The target is a VOC (vicinal oxygen chelate) family protein from Streptomyces, and the sequence shown may be a single domain of it. The site combines a β-strand, nearby loops and a helix near the C-terminus. The binder is a nanobody, numbered sequentially along its chain rather than by an antibody scheme.

Target sequence: MSILKTYARLYADSVEQALPLLQQLTGSAEPDLRFTDGEVELVGIGDFLLFAGPPEERAKHMHASATVVVADLDDLTETLIAGGAVITEAATPAPTGRYLYARHVGGPEVEYVEWTPDLVQRIISQ

Starting nanobody: QVQLVESGGGLVQAGGSLKVSCAASGRTSRIFQTAWFRQAPGKEREFVSGINVAGAIKYADSVKGRFTISRDNTKNTVSLQMDSLKPEDTAVYYCAAAEALSWEWALRERYDYWGQGTQVTVSS

A model of the two together, with the target as the first chain:
């Protein structure tokens, strides 16, 4: 099990409003990941993951403190449980691979993601 | 700015095969999802197949098992191999590209760029 990337999660009304400053701060001209889930857009740029959309829709994503990409979600799950974490949302398919949510001891909730091999190659191994 | 150009259309007998290709140029790093749509005379444009940068592939039920989508990243090309063709497959085939991944493969509004189309005609 290894952590490949950790995102800080950001929330905004729109990508157009929020993205320019993130491009400047990260020095990245283009997002390395964009994904649309209904009315919410998810944009990966540098180590930020931006959730943009109507307040009610983006609020559904605000329970987690971070999004952590790992090489092997099953191995990670074993480590989380052994460490006293609780799986709050079981591993679920997504366009990028699969994800779960876990609540750590002390309360923080984290999204853990296993990307497809193609996406790992595109974003991590390039 | 992304441009898409389809090629490979033509006339083929029922039961035959044809391969259509979509070449992308310009800022191709902005493309996260590519799909084929088709439009028969008098009908709405419909989803045929799609592929995205995460490696996911989707087919419309009407073409599953007969069509195969593939991607060549070195040539920025997405191709659709069409086997066991039927007269019902006769249509203009359009390549479309999106700047974001989406579960909504068939929703035309998700696609930001469109090619001019290539005609596929399947004779009985």
């Amino acid at each position: 099990m290894s952590i490949l990337k950790t995102y800080a999660r950001l929330y905004a009304d729109s990508v157009e409003q929020a993205l320019p400053l993130l491009q400047q701060l990260t020095g990245s001209a283009e997002p390395d990941l964009r994904f649309t889930d209904g009315e919410v857009e998810l944009v990966g740029i540098g180590d930020f993951l931006l959730f943009a959309g109507p307040p009610e829709e983006r609020a559904k994503h605000m329970h987690a403190s971070a999004t952590v990409v790992v090489a092997d979600l099953d191995d990670l799950t074993e480590t989380l449980i052994a460490g006293g974490a609780v799986i709050t949302e079981a591993a679920t398919p997504a366009p990028t691979g699969r994800y779960l949510y876990a609540r750590h001891v002390g309360g923080p909730e984290v999204e853990y993601v296993e990307w497809t091999p193609d996406l790992v190659q595109r974003i991590i191994s390039q | 700015q992304v441009q898409l150009v389809e090629s490979g259309g033509g006339l083929v007998q029922a039961g035959g095969s044809l391969k259509v290709s979509c070449a992308a140029s310009g800022r191709t790093s902005r493309i996260f999802q590519t799909a084929w749509f088709r439009q028969a005379p008098g009908k709405e444009r419909e989803f045929v197949s799609g592929i995205n940068v995460a490696g996911a592939i989707k087919y419309a039920d009407s073409v599953k098992g007969r069509f195969t989508i593939s991607r060549d990243n070195t040539k920025n090309t997405v191709s659709l191999q069409m086997d066991s063709l039927k007269p019902e497959d006769t249509a203009v085939y359009y390549c479309a590209a999106a700047e974001a991944l989406s579960w909504e493969w068939a929703l035309r509004e998700r696609y930001d760029y469109w090619g001019q189309g290539t005609q596929v005609t399947v004779s009985s």

At the start, the binder's CDR1 forms salt bridges with target E30, CDR2 sits against target T116, L119 and R122, and CDR3 runs along the target strand at R34, F35 and T36. Nothing here is measured in the lab: structures and outcomes are all computed predictions. Each trial makes one or more replacements in the working design, the best design up to that point.

Trial 1 makes R27S+F32L+G55S, which is predicted to enhance affinity over the starting design. In CDR1, S27 gives up the arginine's salt bridge with target E30, and L32 rests against target R34, whereas the phenylalanine lay on target D32 and L33. In CDR2, G55 only grazed target D118, but S55 hydrogen-bonds to it, while the salt bridge from framework R71 to D118 disappears. Binder N52 gains a hydrogen bond to the backbone of target P95, and binder A54 and W103 gain packing on target T116 and D37, respectively. This trial alone cannot apportion the credit, and all three replacements enter the working design.

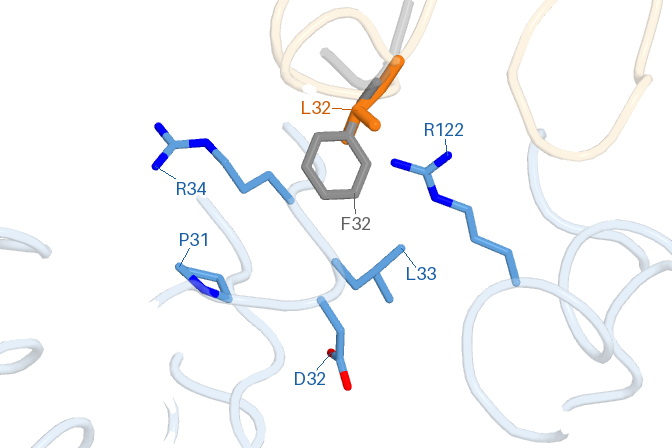
F32L beside target D32, L33 and R34, with the old side chain in gray, the new one in orange and target residues in blue. These views use one predicted model apiece and draw its polar contacts as dashes; the description keeps to bonds found in a majority of the models.

Trial 2 tests V53I in CDR2, and predicted binding weakens. The valine packs against R122 in the target helix, and the longer isoleucine reaches target L119 as well. The added contact brings no benefit, perhaps because the extra carbon crowds an already close fit. V53 stays.

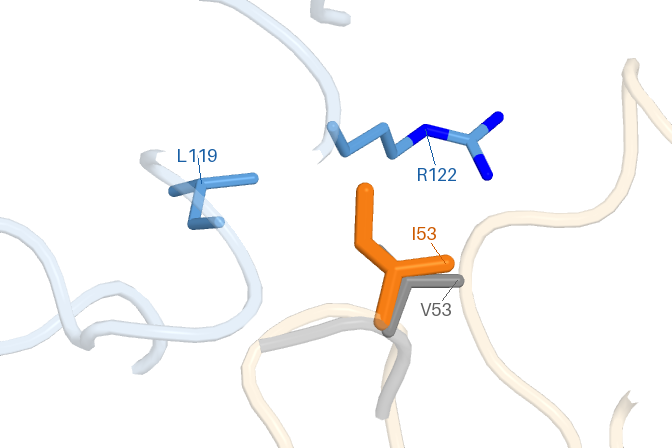
V53I next to target L119 and R122.

Trial 3 modifies the binder through S55G, and its computed affinity falls. Glycine has no hydroxyl to offer the carboxylate of target D118, so the hydrogen bond gives way to a glancing contact. Because this reverses just one replacement from trial 1, it shows that the serine contributes in the working design, probably through that bond. S55 is retained.

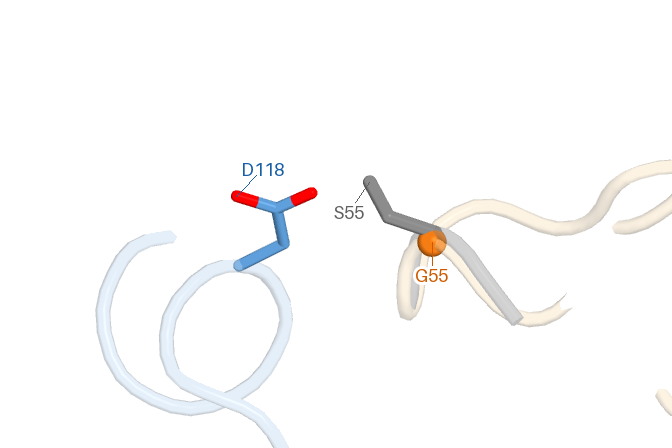
S55G next to target D118.

In trial 4, W103Y in CDR3 is predicted to preserve affinity. The tryptophan spreads across target F35, D37, P93, A94, P95 and Y99. The smaller tyrosine loses P93 and Y99 but holds the rest, suggesting that one aromatic ring covers the important part of this largely nonpolar patch. With no clear gain, the working design keeps W103.

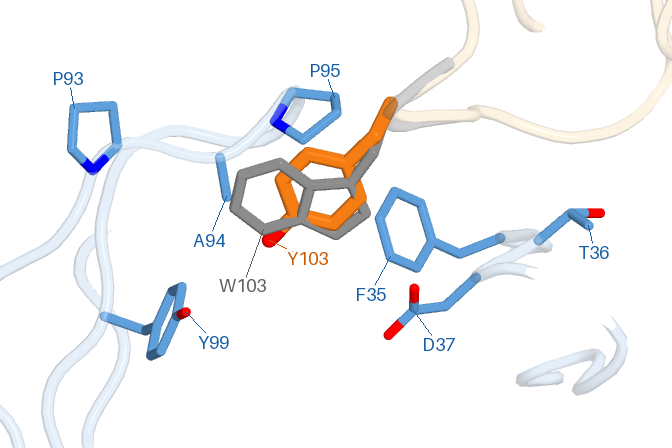
W103Y among target F35, D37, P93, A94, P95 and Y99.

With S102V in trial 5, modelled binding weakens sharply. This CDR3 serine only brushes target F35, T36 and P95, and valine still brushes T36 and P95. So small a change in contacts does not explain the loss. The loop may need a small, unbranched residue here to hold its shape, and S102 remains.

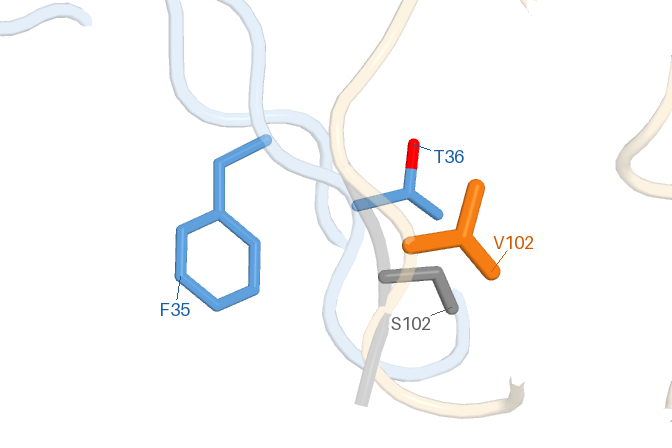
S102V near target F35 and T36.

Trial 6 brings in L32K, and expected affinity drops steeply. The leucine in CDR1 lies against target R34, whereas the lysine variant has no reliable docked structure. Placing a positive charge beside an arginine is a plausible cause, though there are no new contacts to check this against. The leucine is kept.

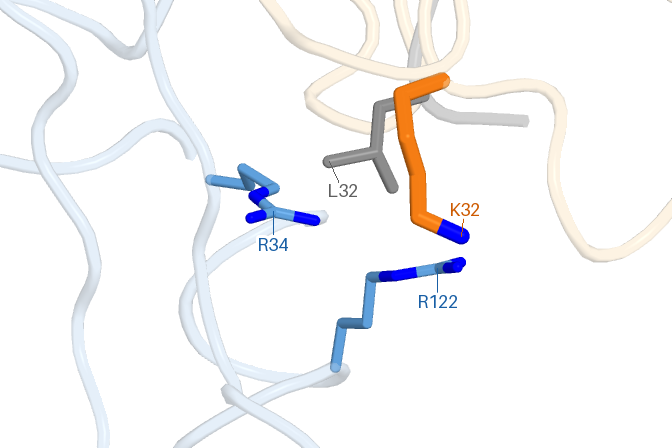
L32K near target R34 and R122.

Trial 7, L32P+A54S+E104M, is predicted to reduce affinity greatly, and the complex cannot be modelled with confidence. In the working design, L32 packs on target R34, while A54 nestles among target T96, T116 and L119, its backbone hydrogen-bonded to T116. E104 in CDR3 bonds to the backbone of target G38, despite lying near the like-charged target D37. Proline could distort CDR1, serine adds polarity in a tight spot, and methionine removes the bonding carboxylate along with the repulsion. These effects cannot be separated, and none of the replacements is adopted.

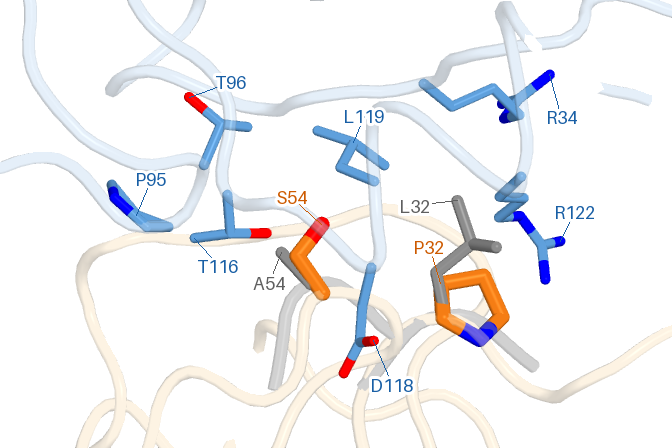
A54S and L32P overlaid on the working design's pose, near target R34, T96, T116 and L119.

With N52Y+S55G+A100D in trial 8, predicted binding is far weaker, again without a dependable pose. The replacements remove the asparagine that bonds to the backbone of target P95, the serine that bonds to target D118, and the alanine that packs on target R34. An aspartate might be expected to pair with that arginine, but any such benefit fails to rescue the set. Only S55G is known to cost something alone, and the set is dropped.

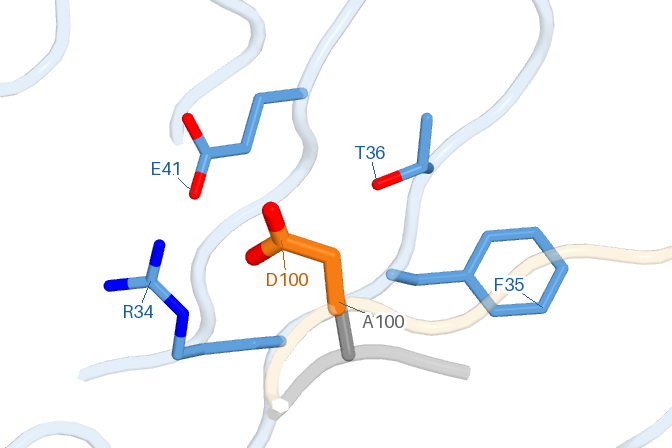
A100D overlaid on the working design's pose, near target R34, F35, T36 and E41.

Trial 9 introduces S55Y, and computed affinity falls a long way. Tyrosine packs against target D118 instead of hydrogen-bonding to it, its hydroxyl being held much farther from the binder's backbone. Together with the glycine result, this suggests that the position needs a hydrogen-bond donor at short reach. The serine stays.

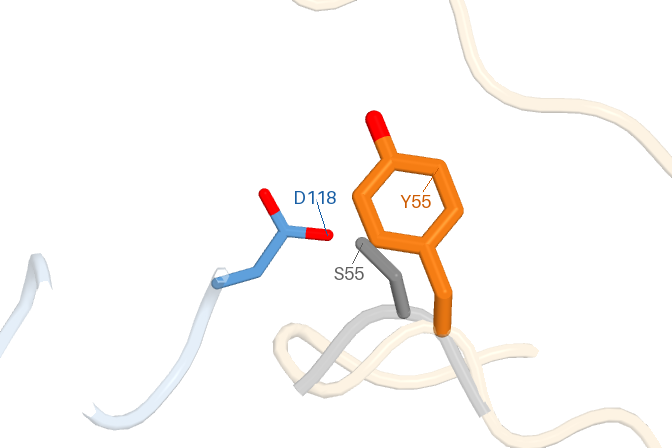
S55Y beside target D118.

In trial 10, L32Q+A54N+S102F is predicted to leave affinity well below that of the working design. Q32 loses the leucine's hold on target R34. N54 keeps the alanine's contacts with target T116 (through the backbone) and L119, and adds hydrogen bonds to target R122 and the P95 backbone, but no longer packs on target T96 or T116. F102, like the serine, hardly meets the target.

Elsewhere, binder W103 and R110 gain hydrogen bonds to target T36, and binder L101 reaches target P95. However, binder V53 leaves target R122, and binder A100 and L101 lose their contacts with target R34. New hydrogen bonds do not make up for the rest, though no single replacement can be blamed. The set is discarded.

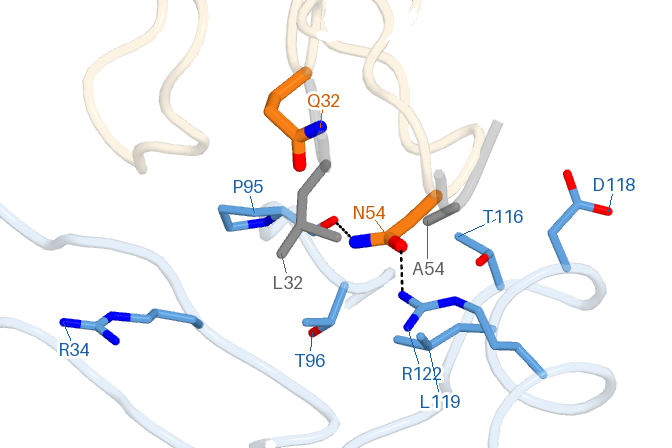
A54N and L32Q with target R34, P95, T116, L119 and R122.

With S29Y+A54R+S55R in trial 11, modelled binding deteriorates severely, and no trustworthy pose emerges. S29 in CDR1 only skims target R122, but A54 fits closely against target T96, T116 and L119, and S55 bonds to target D118. Arginine could in principle form a salt bridge with D118, yet two long, charged side chains may be too much for this space. The tyrosine's share is unknown, and the working design is unchanged.

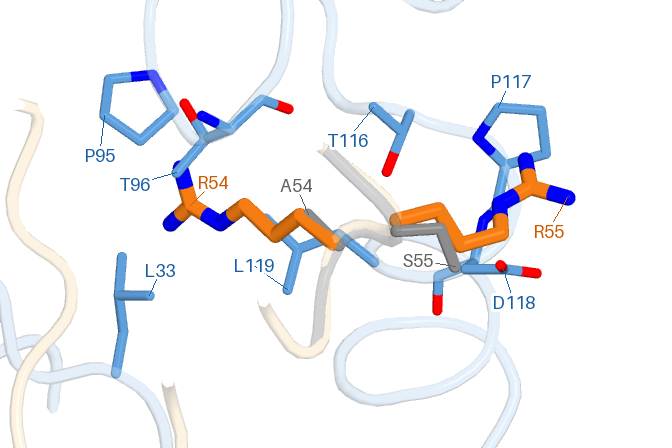
A54R and S55R overlaid on the working design's pose, near target T96, T116, D118 and L119.

Trial 12 makes S102E, and expected affinity falls heavily. Like the serine, the glutamate makes only faint contact with target T36 and P95. Nearby, binder E104 loses both its bond to the backbone of target G38 and its unfavorable proximity to target D37, hinting that the loop shifts. Since uncharged valine also fares badly here, size or loop shape is a likelier common cause than charge. S102 is kept.

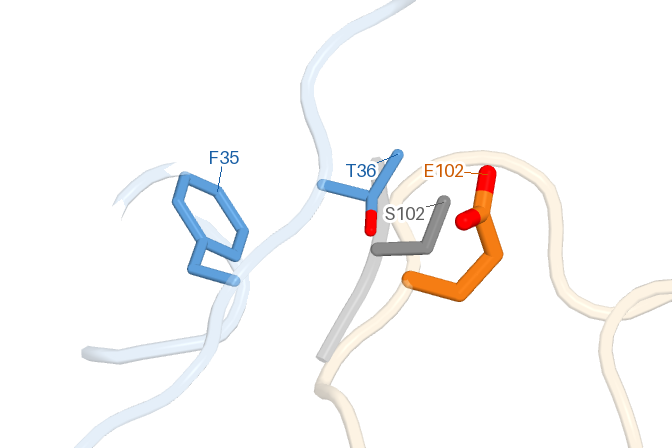
S102E near target F35 and T36.

In trial 13, A54H+L101Q+R110L is predicted to cut affinity drastically, leaving the binder's placement uncertain. Histidine puts a ring where A54 fits against target T96, T116 and L119. Glutamine puts a polar group where L101 packs on target F35. Leucine cannot reproduce the hydrogen bond from R110, in CDR3, to the backbone of target G38. Any of these could matter, and none is carried forward.

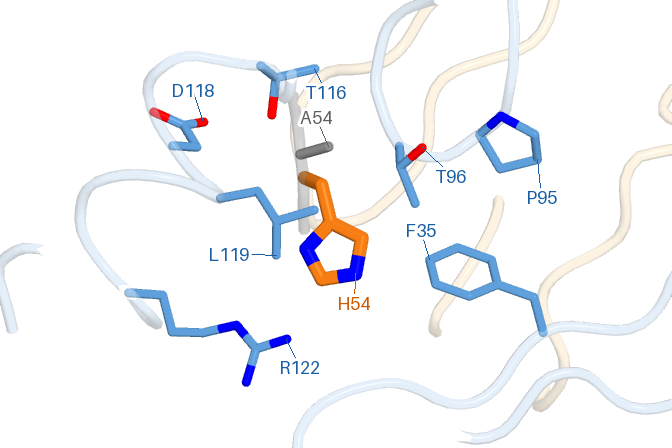
A54H with target P95, T96, T116, L119 and R122.

With L32G+L101Q+R110N in trial 14, predicted binding is much weaker, and the pose is unresolved. Glycine removes the side chain that rests on target R34, and asparagine may be too short to stand in for R110 at target T36 and G38. L101Q recurs from trial 13, which casts suspicion on a polar residue over target F35, but both trials also replace R110. This set is left out too.

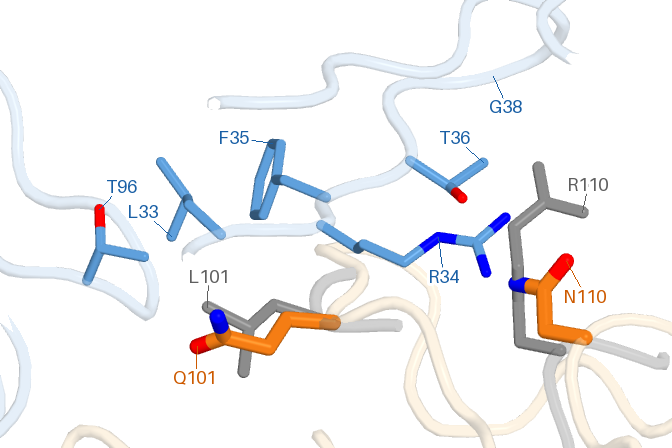
L101Q and R110N along target R34, F35, T36 and G38.

Trial 15 alters the binder through S55G+E99F+L101I, and computed affinity declines steeply. G55 again loses the bond to target D118. In CDR3, F99 grazes target R34 just as the glutamate did. I101 retains the leucine's backbone pairing with target R34 and T36 and its packing on F35, and also reaches target P95 and T96. The loss exceeds that from S55G alone, so the CDR3 replacements probably add to it, although their contacts do not show how. None is kept.

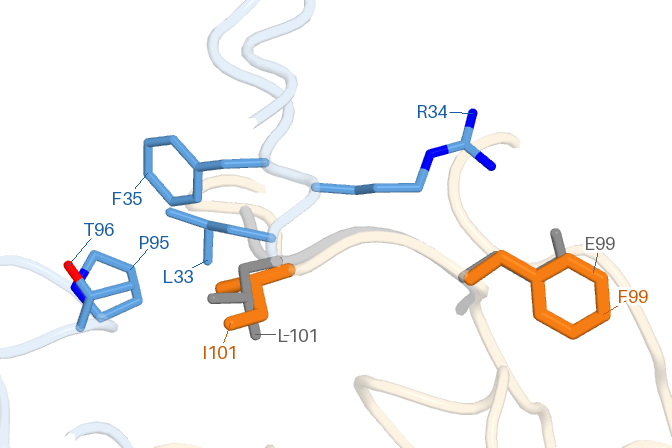
L101I and E99F with target R34, F35, P95 and T96.

In trial 16, V53T is predicted to reduce affinity substantially, and it yields no convincing pose. Threonine has nearly the shape of valine, but swaps a methyl for a hydroxyl where the side chain packs on target R122. Taken with V53I, this suggests that both size and nonpolar character matter here. The valine remains.

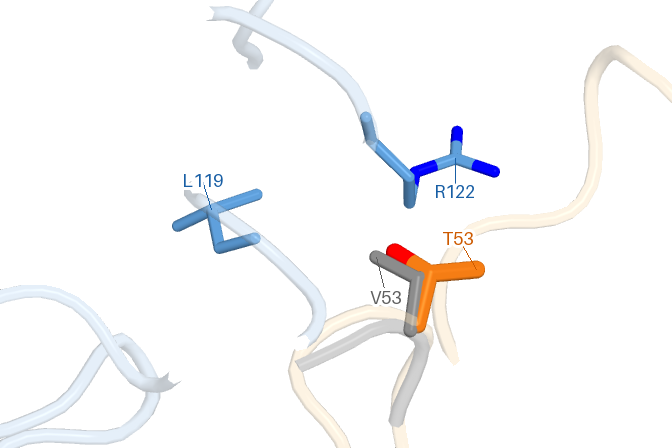
V53T next to target L119 and R122.

With L101M in trial 17, predicted binding improves. Methionine keeps the leucine's backbone pairing with target R34 and T36 and its packing on F35, while adding packing on target T96 and a further backbone hydrogen bond to T36. Binder S102, the W103 backbone and R110 all gain hydrogen bonds to T36 too, R110 in place of its packing there. The flexible, unbranched side chain may let CDR3 settle more closely along the strand. Reaching T96 is not necessarily the reason, since isoleucine does that as well. M101 joins the working design.

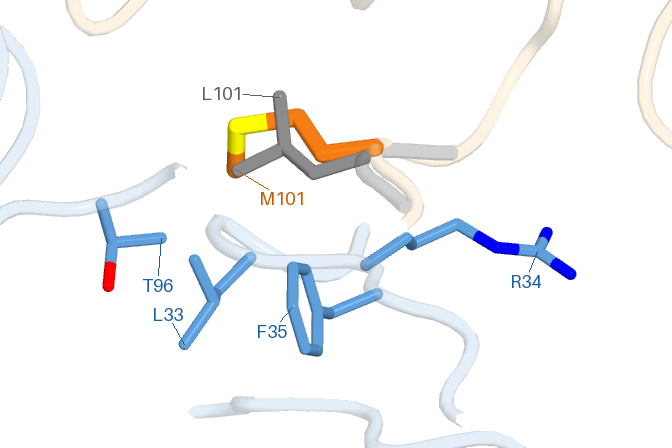
L101M with target L33, R34, F35 and T96.

The best design overall carries R27S+F32L+G55S+L101M. It is predicted to bind far better than the starting nanobody, with moderate confidence in the modelled interface.

Final sequence: QVQLVESGGGLVQAGGSLKVSCAASGSTSRILQTAWFRQAPGKEREFVSGINVASAIKYADSVKGRFTISRDNTKNTVSLQMDSLKPEDTAVYYCAAAEAMSWEWALRERYDYWGQGTQVTVSS

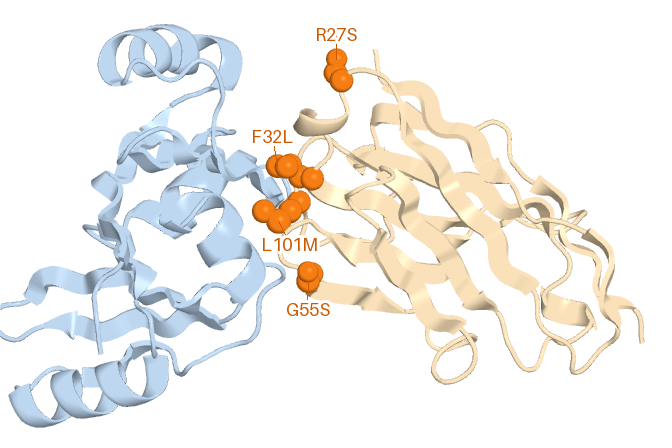
The final complex, with the target in pale blue, the binder in pale orange and side chains that differ from the start as orange spheres.

For this target, the predictions favor a CDR3 that pairs backbone to backbone with the strand at R34 and T36. Binder position 101 does best with methionine over target F35 and T96, followed by a small serine at 102 and an aromatic at 103, either tryptophan or tyrosine, over target F35, A94 and P95. Binder E104 and R110 bond to the backbone of target G38, although neither is tested alone.

At the target helix, the predictions favor compact CDR2 residues: valine at 53 against R122 and serine at 55 bonding to D118. Alanine at 54 fits among target T96, T116 and L119, but its alternatives appear only in combinations. In CDR1, leucine at 32 suits target R34, and binder R30 keeps a salt bridge with target E30.

The models argue against lysine at binder position 32, isoleucine or threonine at 53, glycine or tyrosine at 55, and valine or glutamate at 102. Extra contacts from larger side chains do not reliably raise predicted affinity, and even a residue that hardly reaches the target can be costly to replace.